Antibody binding to a FluMu N-terminal domain

This site asks an antibody to satisfy opposite charges at close quarters, with arginines and glutamates lying among a few nonpolar side chains on loops and a short stretch of strand. The target is a Mu-like prophage FluMu N-terminal domain-containing protein from Alphaproteobacteria. All structures and binding outcomes here are predictions, with no measured affinities behind them.

Target: MKTIIKNGSNERRAFKTARGMAIPEPGESREVEGLSLTAQTRKELEAIGYEFVTANTNEQTAPAAAATDSAKKAGKA

Starting Fv: VH: EVQLVESGGGVVQPGRSLRLSCAASGFTFSDYSMHWVRQAPGRGLEWVAVITRVGGLTHYVDSVKGRFTISRDNSKNTLYLQMNSLRAEDTAVYFCASSDIRSTKGVDYWGQGTLVTVSS VL: DIQMTQSPSSLSASVGDRVTITCRASQSIGILVNWYQQKPGKAPNLLIFAADILQSGVPSRFSGSGSGTEFTLTISSLQPEDFAAYYCLQFVRYPYTFGQGTRLEIK

In silico complex, binder last:
């Protein structure tokens, strides 16, 4: 699973990835593989300006289902 | 091999200006964030400024804000530090330094330094 | 700004001694600390990055440890070429800050 880490903060953090440690610079978007974050850590990083975007799909059947599910879940907490 | 060579140091009176240059070779200059670090005689290291590769954003230590300007010319593989309104406390050896390409080591490569002396 | 407090400021030791130098950060910085060695009249050289990773070409007698606010550089068996100044650096956010340095002298 590939993830784009967008560092919108003024701070660096070290991330474990399948290809070793990644430390995106302030203002950088970096694609990594094998990123794993707890929900709590992700929330804390998002609060200071990080974004985590799922990138790349291997097959074309998932994008339509994911878009439909996102629209139907917009009203939940 | 990575090389960073500073030039432009010298003796100047307070209130005057100097421009430092750093010639870089052995790597793709535009892919690296570049730094200035200084060291007053007999003193420790002080980080001065950065110009990042991403959008060319700059940051400075508070003591030089408004007086010093970091810049780069990627077509010439050259980093600059314009130093205006120089003060005695700016007397130091000024090192050019680069990040590593992945930014995992912060400040990795260093030049040999150039001496700036600000005295009456 | 993040302050790095380094101790001791100076240290006398003999060849073969085990030497420990510490840095304390004013706030948590994870593992984003480097250690540098500087010999008189020379530029600093990177020894250890990310708290405990040895830079290529650095002898294995050098090691680093720590996370959060407390960091340690250890030289397990001091050699004559190790007499130098040592600095820690945080690179979590700008401005980057160095510890004030440790001068390691031969006894």
């Amino acid at each position: 699973m590939k993830t784009i880490i967008k560092n919108g903060s003024n701070e660096r953090r070290a991330f474990k990835t399948a290809r070793g440690m990644a430390i995106p610079e302030p203002g950088e978007s970096r694609e990594v593989e094998g990123l794993s974050l707890t929900a709590q850590t992700r929330k804390e990083l998002e609060a200071i300006g990080y974004e985590f975007v799922t990138a790349n799909t291997n097959e074309q059947t998932a994008p339509a289902a994911a878009a439909t599910d996102s629209a139907k879940k917009a009203g939940k907490a | 091999e990575v090389q960073l060579v500073e030039s432009g140091g010298g003796v100047v009176q307070p209130g005057r200006s100097l421009r430092l240059s750093c010639a870089a070779s052995g790597f793709t200059f535009s892919d690296y964030s570049m730094h200035w670090v200084r060291q007053a005689p007999g003193r420790g290291l002080e980080w001065v400024a950065v110009i990042t590769r991403v959008g060319g954003l700059t940051h400075y230590v508070d003591s030089v804000k408004g007086r010093f300007t970091i810049s780069r010319d990627n077509s010439k593989n050259t980093l600059y530090l314009q130093m205006n309104s120089l003060r005695a406390e700016d007397t130091a050896v000024y090192f050019c330094a680069s990040s590593d390409i992945r930014s995992t080591k912060g400040v990795d490569y260093w030049g040999q330094g150039t001496l700036v002396t600000v005295s009456s | 700004d993040i302050q790095m407090t380094q101790s001791p400021s100076s240290l006398s030791a003999s060849v073969g001694d085990r030497v420990t130098i510490t840095c304390r950060a004013s706030q948590s910085i994870g593992i984003l600390v480097n250690w540098y060695q500087q010999k008189p009249g020379k530029a600093p050289n990177l020894l250890i990055f990310a708290a405990d990773i040895l830079q290529s070409g650095v002898p294995s007698r050098f090691s680093g440890s720590g996370s959060g606010t407390e960091f340690t550089l250890t030289i397990s068996s001091l050699q004559p070429e190790d007499f130098a100044a040592y600095y820690c650096l945080q690179f979590v956010r700008y401005p980057y800050t160095f510890g004030q340095g440790t001068r390691l002298e031969i006894k």

Numbering is sequential along each chain. Antibody residues are marked VH or VL, and unmarked residues are the target's. Initially, VL faces E11, R12, M21 and I23, while VH spans M21, I23, E25, E28 and R30. Each mutant is built on and compared with the parent, the best design so far.

1. VL I53V/F91L shortens an isoleucine that grazes M21 and replaces a ring resting on I23. Modeling suggests that affinity is retained, and the parent stays. In a shifted pose, VL V53 has no lasting contact and the VL L91 backbone hydrogen-bonds to R12. Gains and losses across the interface may cancel.

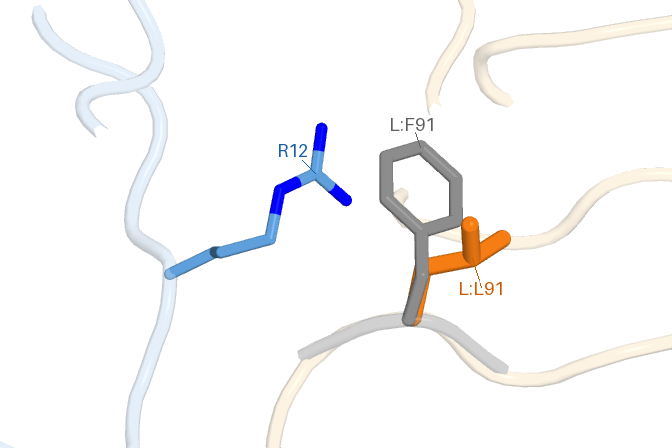
VL F91L beside R12, with the old binder overlaid on the new pose; close-ups show old side chains gray, new ones orange and target residues blue. Only one of the repeated predictions is pictured each time, with dashes for its possible hydrogen bonds; the description keeps to bonds found in a majority of the models.

2. VL L32F/Y96G replaces a leucine lying against R12 and I23 and a tyrosine that touches and hydrogen-bonds to R12. Should it be adopted, the target is expected to be held far more weakly. No reliable pose emerges. Crowding at VL 32 or the loss of a partner for R12 could be responsible.

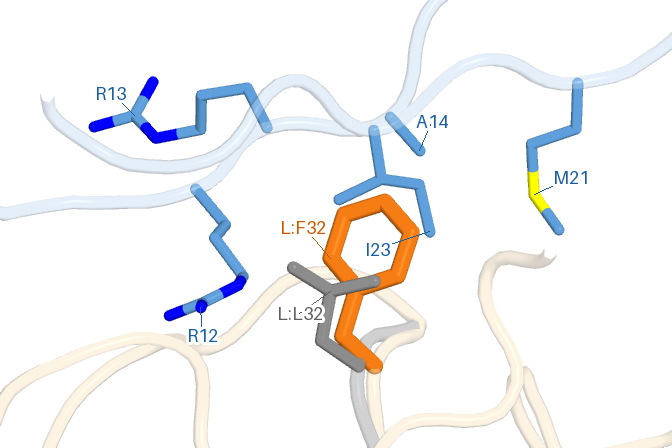
VL L32F overlaid on the parent's pose, near R12, R13 and I23.

3. VL V92Y/Y96E changes a valine that touches E11 and pairs backbones with R12, along with the tyrosine bonded to R12. With these mutations, predicted affinity increases, and this becomes the parent. The pose shifts, and VL E96 forms a salt bridge with R12. VL Y92 keeps the backbone pairing while lying against R13 and hydrogen-bonding to it. Both suit arginine, although this mutant cannot divide the credit.

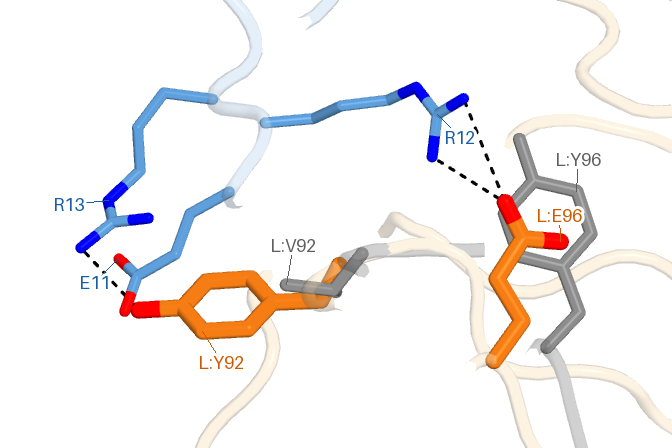
VL V92Y/Y96E with E11, R12 and R13.

4. VH D100T removes an acid that only brushes E25. Following the mutation, the target is predicted to be bound about as well as before, so the parent stands. The pose moves, but the threonine is just as peripheral, suggesting that any repulsion from the aspartate costs little.

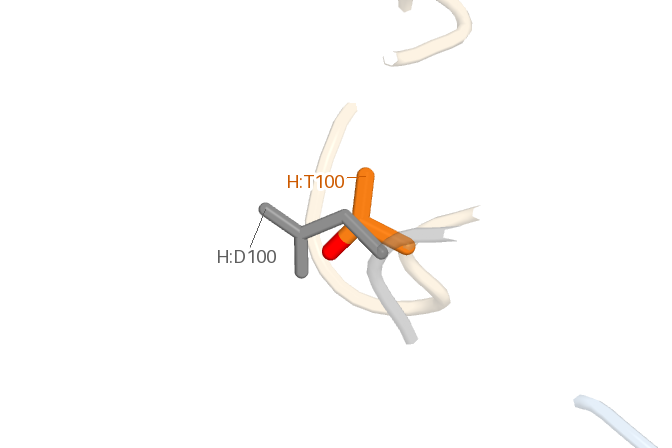
VH D100T, with the old binder overlaid on the new pose and no target residue near enough to draw.

5. VH D100W with VL F91Q changes that same acid and a phenylalanine that now rests on R12 and bonds to it through the backbone. Computationally, the mutant binds less well than the parent. VH W100 reaches E25, but VL Q91 keeps only the backbone bond, and the shifted pose brings VH R102 near R30. Lost ring contact and charge repulsion may both contribute.

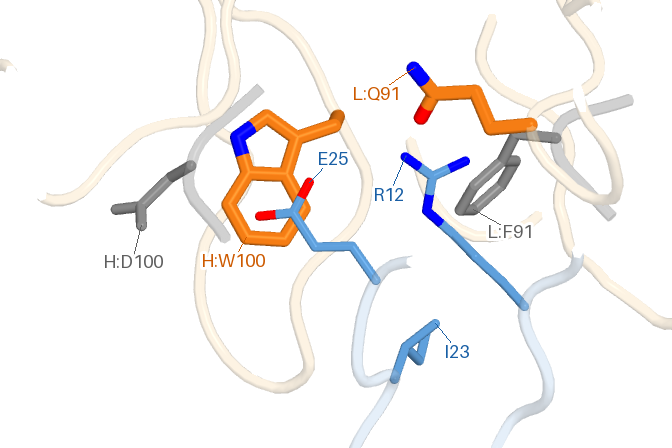
VH D100W and VL F91Q with R12, I23 and E25.

6. VH T104V with VL L32Y alters a threonine against M21 and I23 and the leucine against R12 and I23. This mutant is a far worse predicted binder than the parent. It cannot be placed with confidence. A ring may be too bulky at VL 32, though the valine is not cleared of blame.

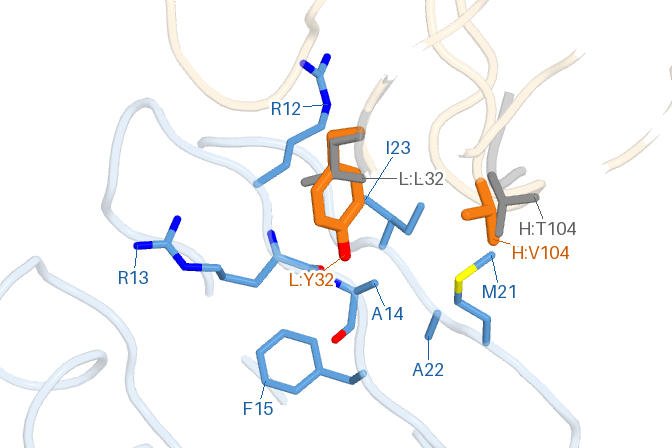
VH T104V and VL L32Y overlaid on the parent's pose, near R12, M21 and I23.

7. VL Y94W enlarges a residue that touches N10, R12 and P26, hydrogen-bonds to R12 and pairs backbones with N10. Modeling suggests a gain in affinity, and the mutation is carried forward. Tryptophan keeps the N10 and P26 contacts but gives up R12, while VH S99 loses its bond to E25. The contacts do not explain the gain, but the tyrosine hydroxyl appears dispensable.

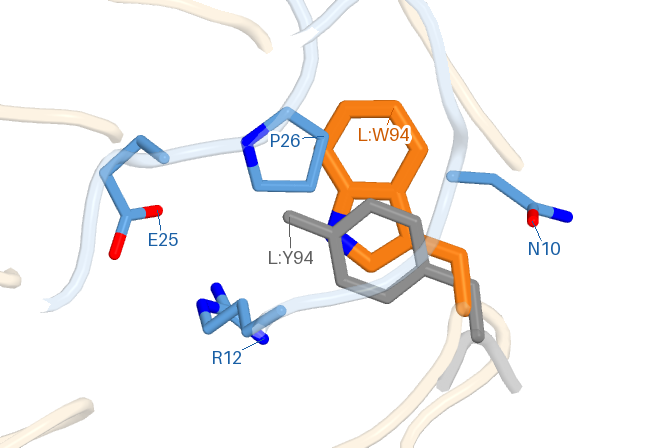
VL Y94W with N10, R12, E25 and P26.

8. VH T52Y with VL L32E replaces a threonine skimming P26 and E28 and the leucine against R12 and I23. Should both be adopted, the predicted hold on the target is far weaker. The model finds no dependable pose. Burying a carboxylate beside I23 could be costly even with R12 nearby, but the tyrosine may also interfere.

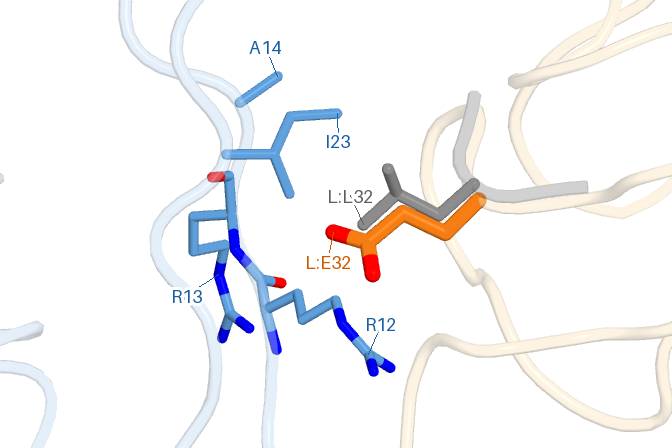
VL L32E overlaid on the parent's pose, near R12, R13 and I23.

9. VH T52V/T104P changes the threonine at the edge of P26 and E28 and the one against M21 and I23. In this case affinity will probably stay put, and the parent is kept. VH V52 remains marginal and VH P104 retains the M21 and I23 contacts, so neither hydroxyl seems essential.

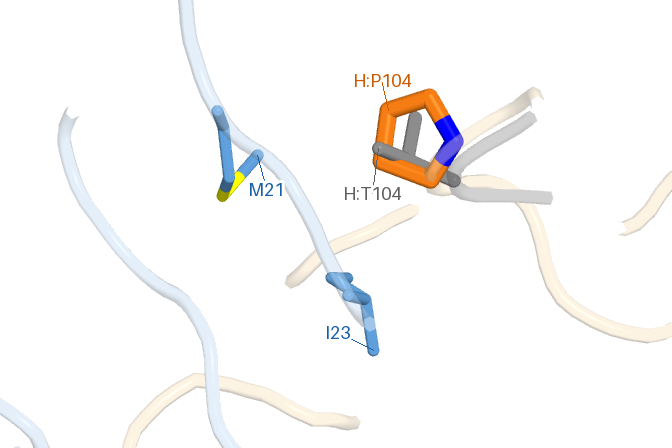
VH T104P with M21 and I23.

10. VL L32V/R93W shortens the leucine against R12 and I23 and replaces an arginine that lies along E11 in a salt bridge. Following these mutations, the target is expected to be bound far worse than by the parent. The pose is uncertain. Tryptophan cannot supply the charge pairing, and valine may leave a gap.

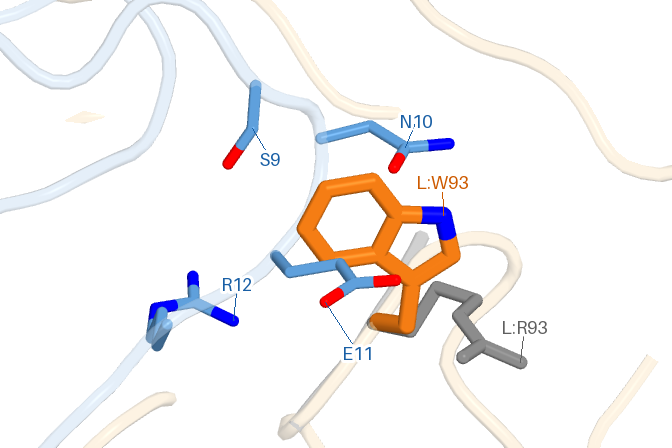
VL R93W overlaid on the parent's pose, near N10, E11 and R12.

11. VL Y92Q replaces the tyrosine that pairs backbones with R12 and both touches and hydrogen-bonds to R13. Computationally, binding compares unfavorably with the parent's. Glutamine keeps the pairing and adds a bond to the R12 backbone, but loses R13. The tyrosine's hold on R13 seems worth more than that extra bond.

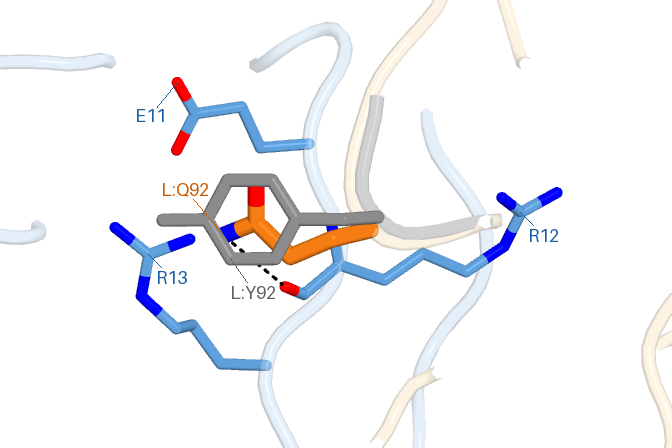
VL Y92Q with E11, R12 and R13.

12. VL L32Q/A50P changes the leucine against R12 and I23 and an alanine that grazes M21. The mutant is a worse predicted binder than the parent. VL Q32 still touches I23 and bonds to the R12 backbone, VL P50 only brushes I23, and VL I31 leaves M21. New hydrogen bonds apparently fail to repay the lost nonpolar contact.

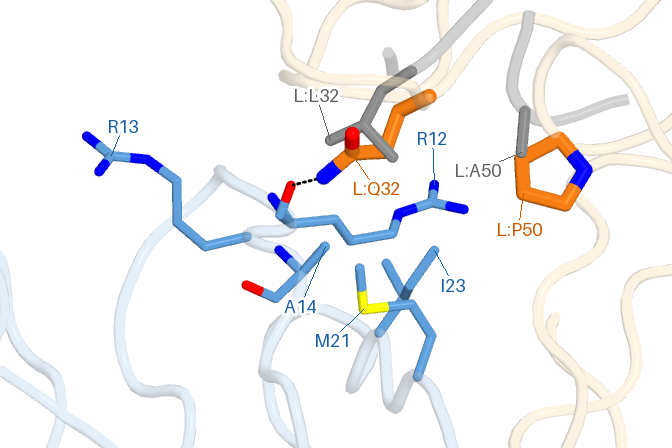
VL L32Q/A50P with R12, M21 and I23.

13. VH T104R with VL Y92T replaces the threonine against M21 and I23 and the tyrosine holding R13. Modeling suggests a large loss of affinity. No trustworthy pose results. Threonine is probably too short to hold R13, and arginine may fit poorly on the nonpolar patch.

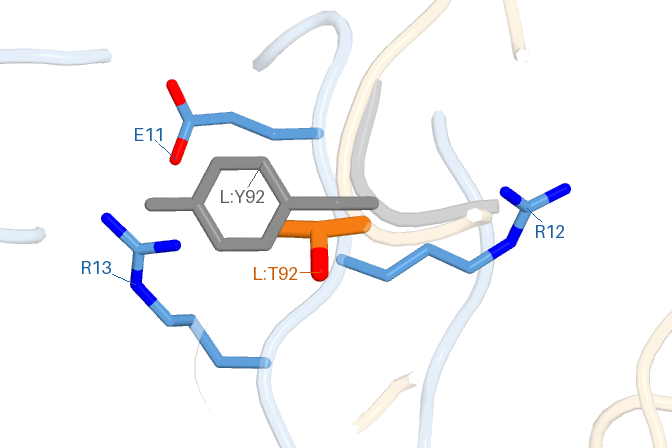
VL Y92T with E11, R12 and R13.

14. VH V54Q/G106E alters two residues that have no persistent target contact in the parent. Should it be adopted, the target is expected to be held more tightly, and it becomes the parent. Neither new residue makes a steady contact, and VH T104 leaves M21 and I23. The contacts leave the gain unexplained.

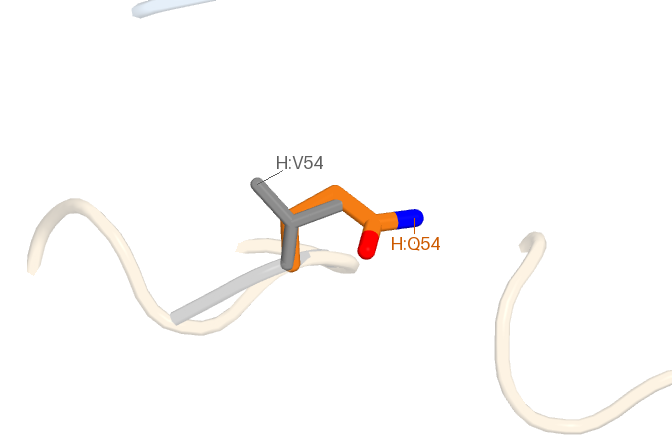
VH V54Q, with no target residue near enough to draw.

15. VH T52F with VL W94M replaces a threonine just reaching P26 and a tryptophan that touches P26 and both touches and bonds to N10. With this pair, predicted affinity increases, and both are carried forward. VH F52 lies against E25 and P26, while VL M94 keeps its contact and backbone pairing with N10. VH Q54 now engages E28 and the S29 backbone, and VH S33 bonds to E25. The new ring may take over covering P26, though neither mutation is tested alone.

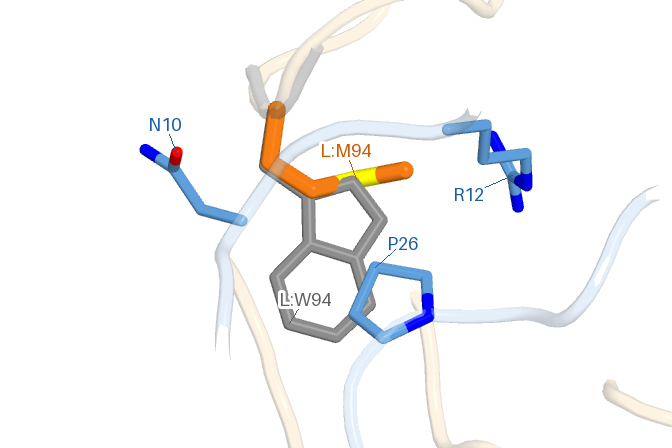
VL W94M with N10, R12 and P26.

16. VH S33K/R53H replaces a serine hydrogen-bonded to E25 and an arginine that salt-bridges E28 but sits near R30. Following these mutations, the target is predicted to be bound far worse. VH K33 salt-bridges E25 but approaches R12, while VH H53 and VH Q54 lose hold of the target. Repulsion and the loss of E28 plausibly outweigh the new salt bridges, including one from VH E106 to R12.

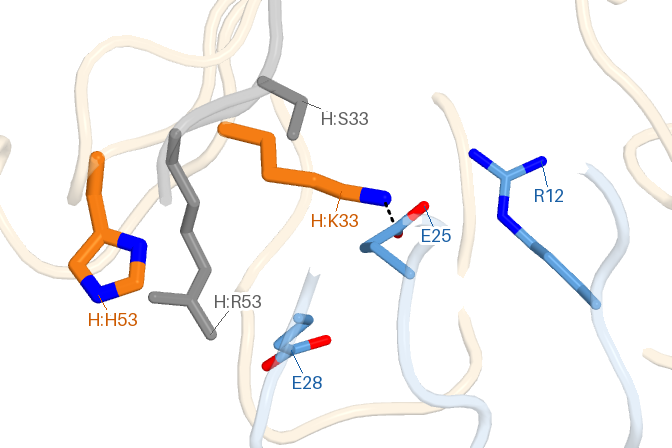
VH S33K/R53H with R12, E25 and E28.

17. VL Y92G removes the side chain that rests on R13 and hydrogen-bonds to it. Computationally, the mutant binds less well than the parent. Backbone pairing with R12 survives, but the R13 contacts disappear, as does the VH Q54 bond to S29. As with glutamine, losing R13 is the likely cost.

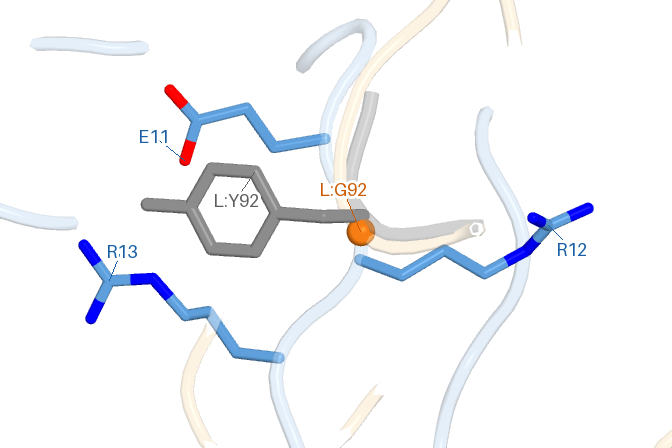
VL Y92G with E11, R12 and R13.

The best design is mutant 15, carrying VH T52F/V54Q/G106E and VL V92Y/Y94M/Y96E. Its modeled interface is confident, and it is predicted to bind far better than the starting Fv.

Final Fv: VH: EVQLVESGGGVVQPGRSLRLSCAASGFTFSDYSMHWVRQAPGRGLEWVAVIFRQGGLTHYVDSVKGRFTISRDNSKNTLYLQMNSLRAEDTAVYFCASSDIRSTKEVDYWGQGTLVTVSS VL: DIQMTQSPSSLSASVGDRVTITCRASQSIGILVNWYQQKPGKAPNLLIFAADILQSGVPSRFSGSGSGTEFTLTISSLQPEDFAAYYCLQFYRMPETFGQGTRLEIK

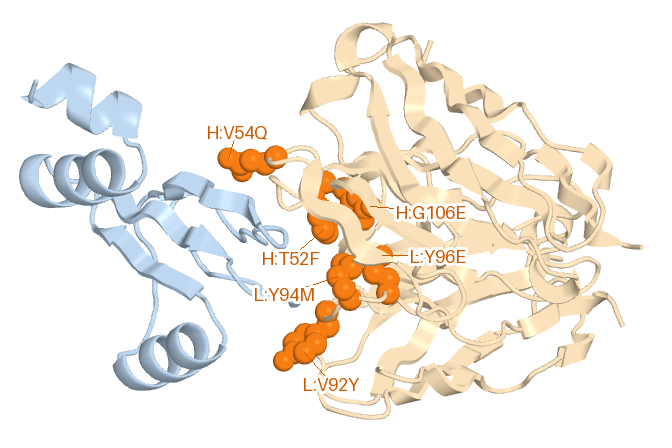
The final complex, with the target pale blue, the binder pale orange and side chains changed from the start as orange spheres.

The predictions favor surrounding R12 with an acid at VL 96 and nonpolar side chains at VL 32, VL 91 and VH 101. They favor tyrosine at VL 92 for R13, the best-isolated preference, and keep backbone pairing from VL 92 and VL 94 to R12 and N10. The favored design meets E11 and E28 with arginines at VL 93 and VH 53, E25 with a small hydroxyl at VH 33, P26 with phenylalanine at VH 52, and the S29 backbone with glutamine at VH 54.

They disfavor adding positive charge near R12, giving up the salt bridges to E11 and E28, and trading nonpolar contact for hydrogen bonds, although this evidence comes largely from paired mutations. Leucine is the safest choice at VL 32, against R12 and I23: every mutant replacing it has weaker predicted binding, but each also carries a second mutation.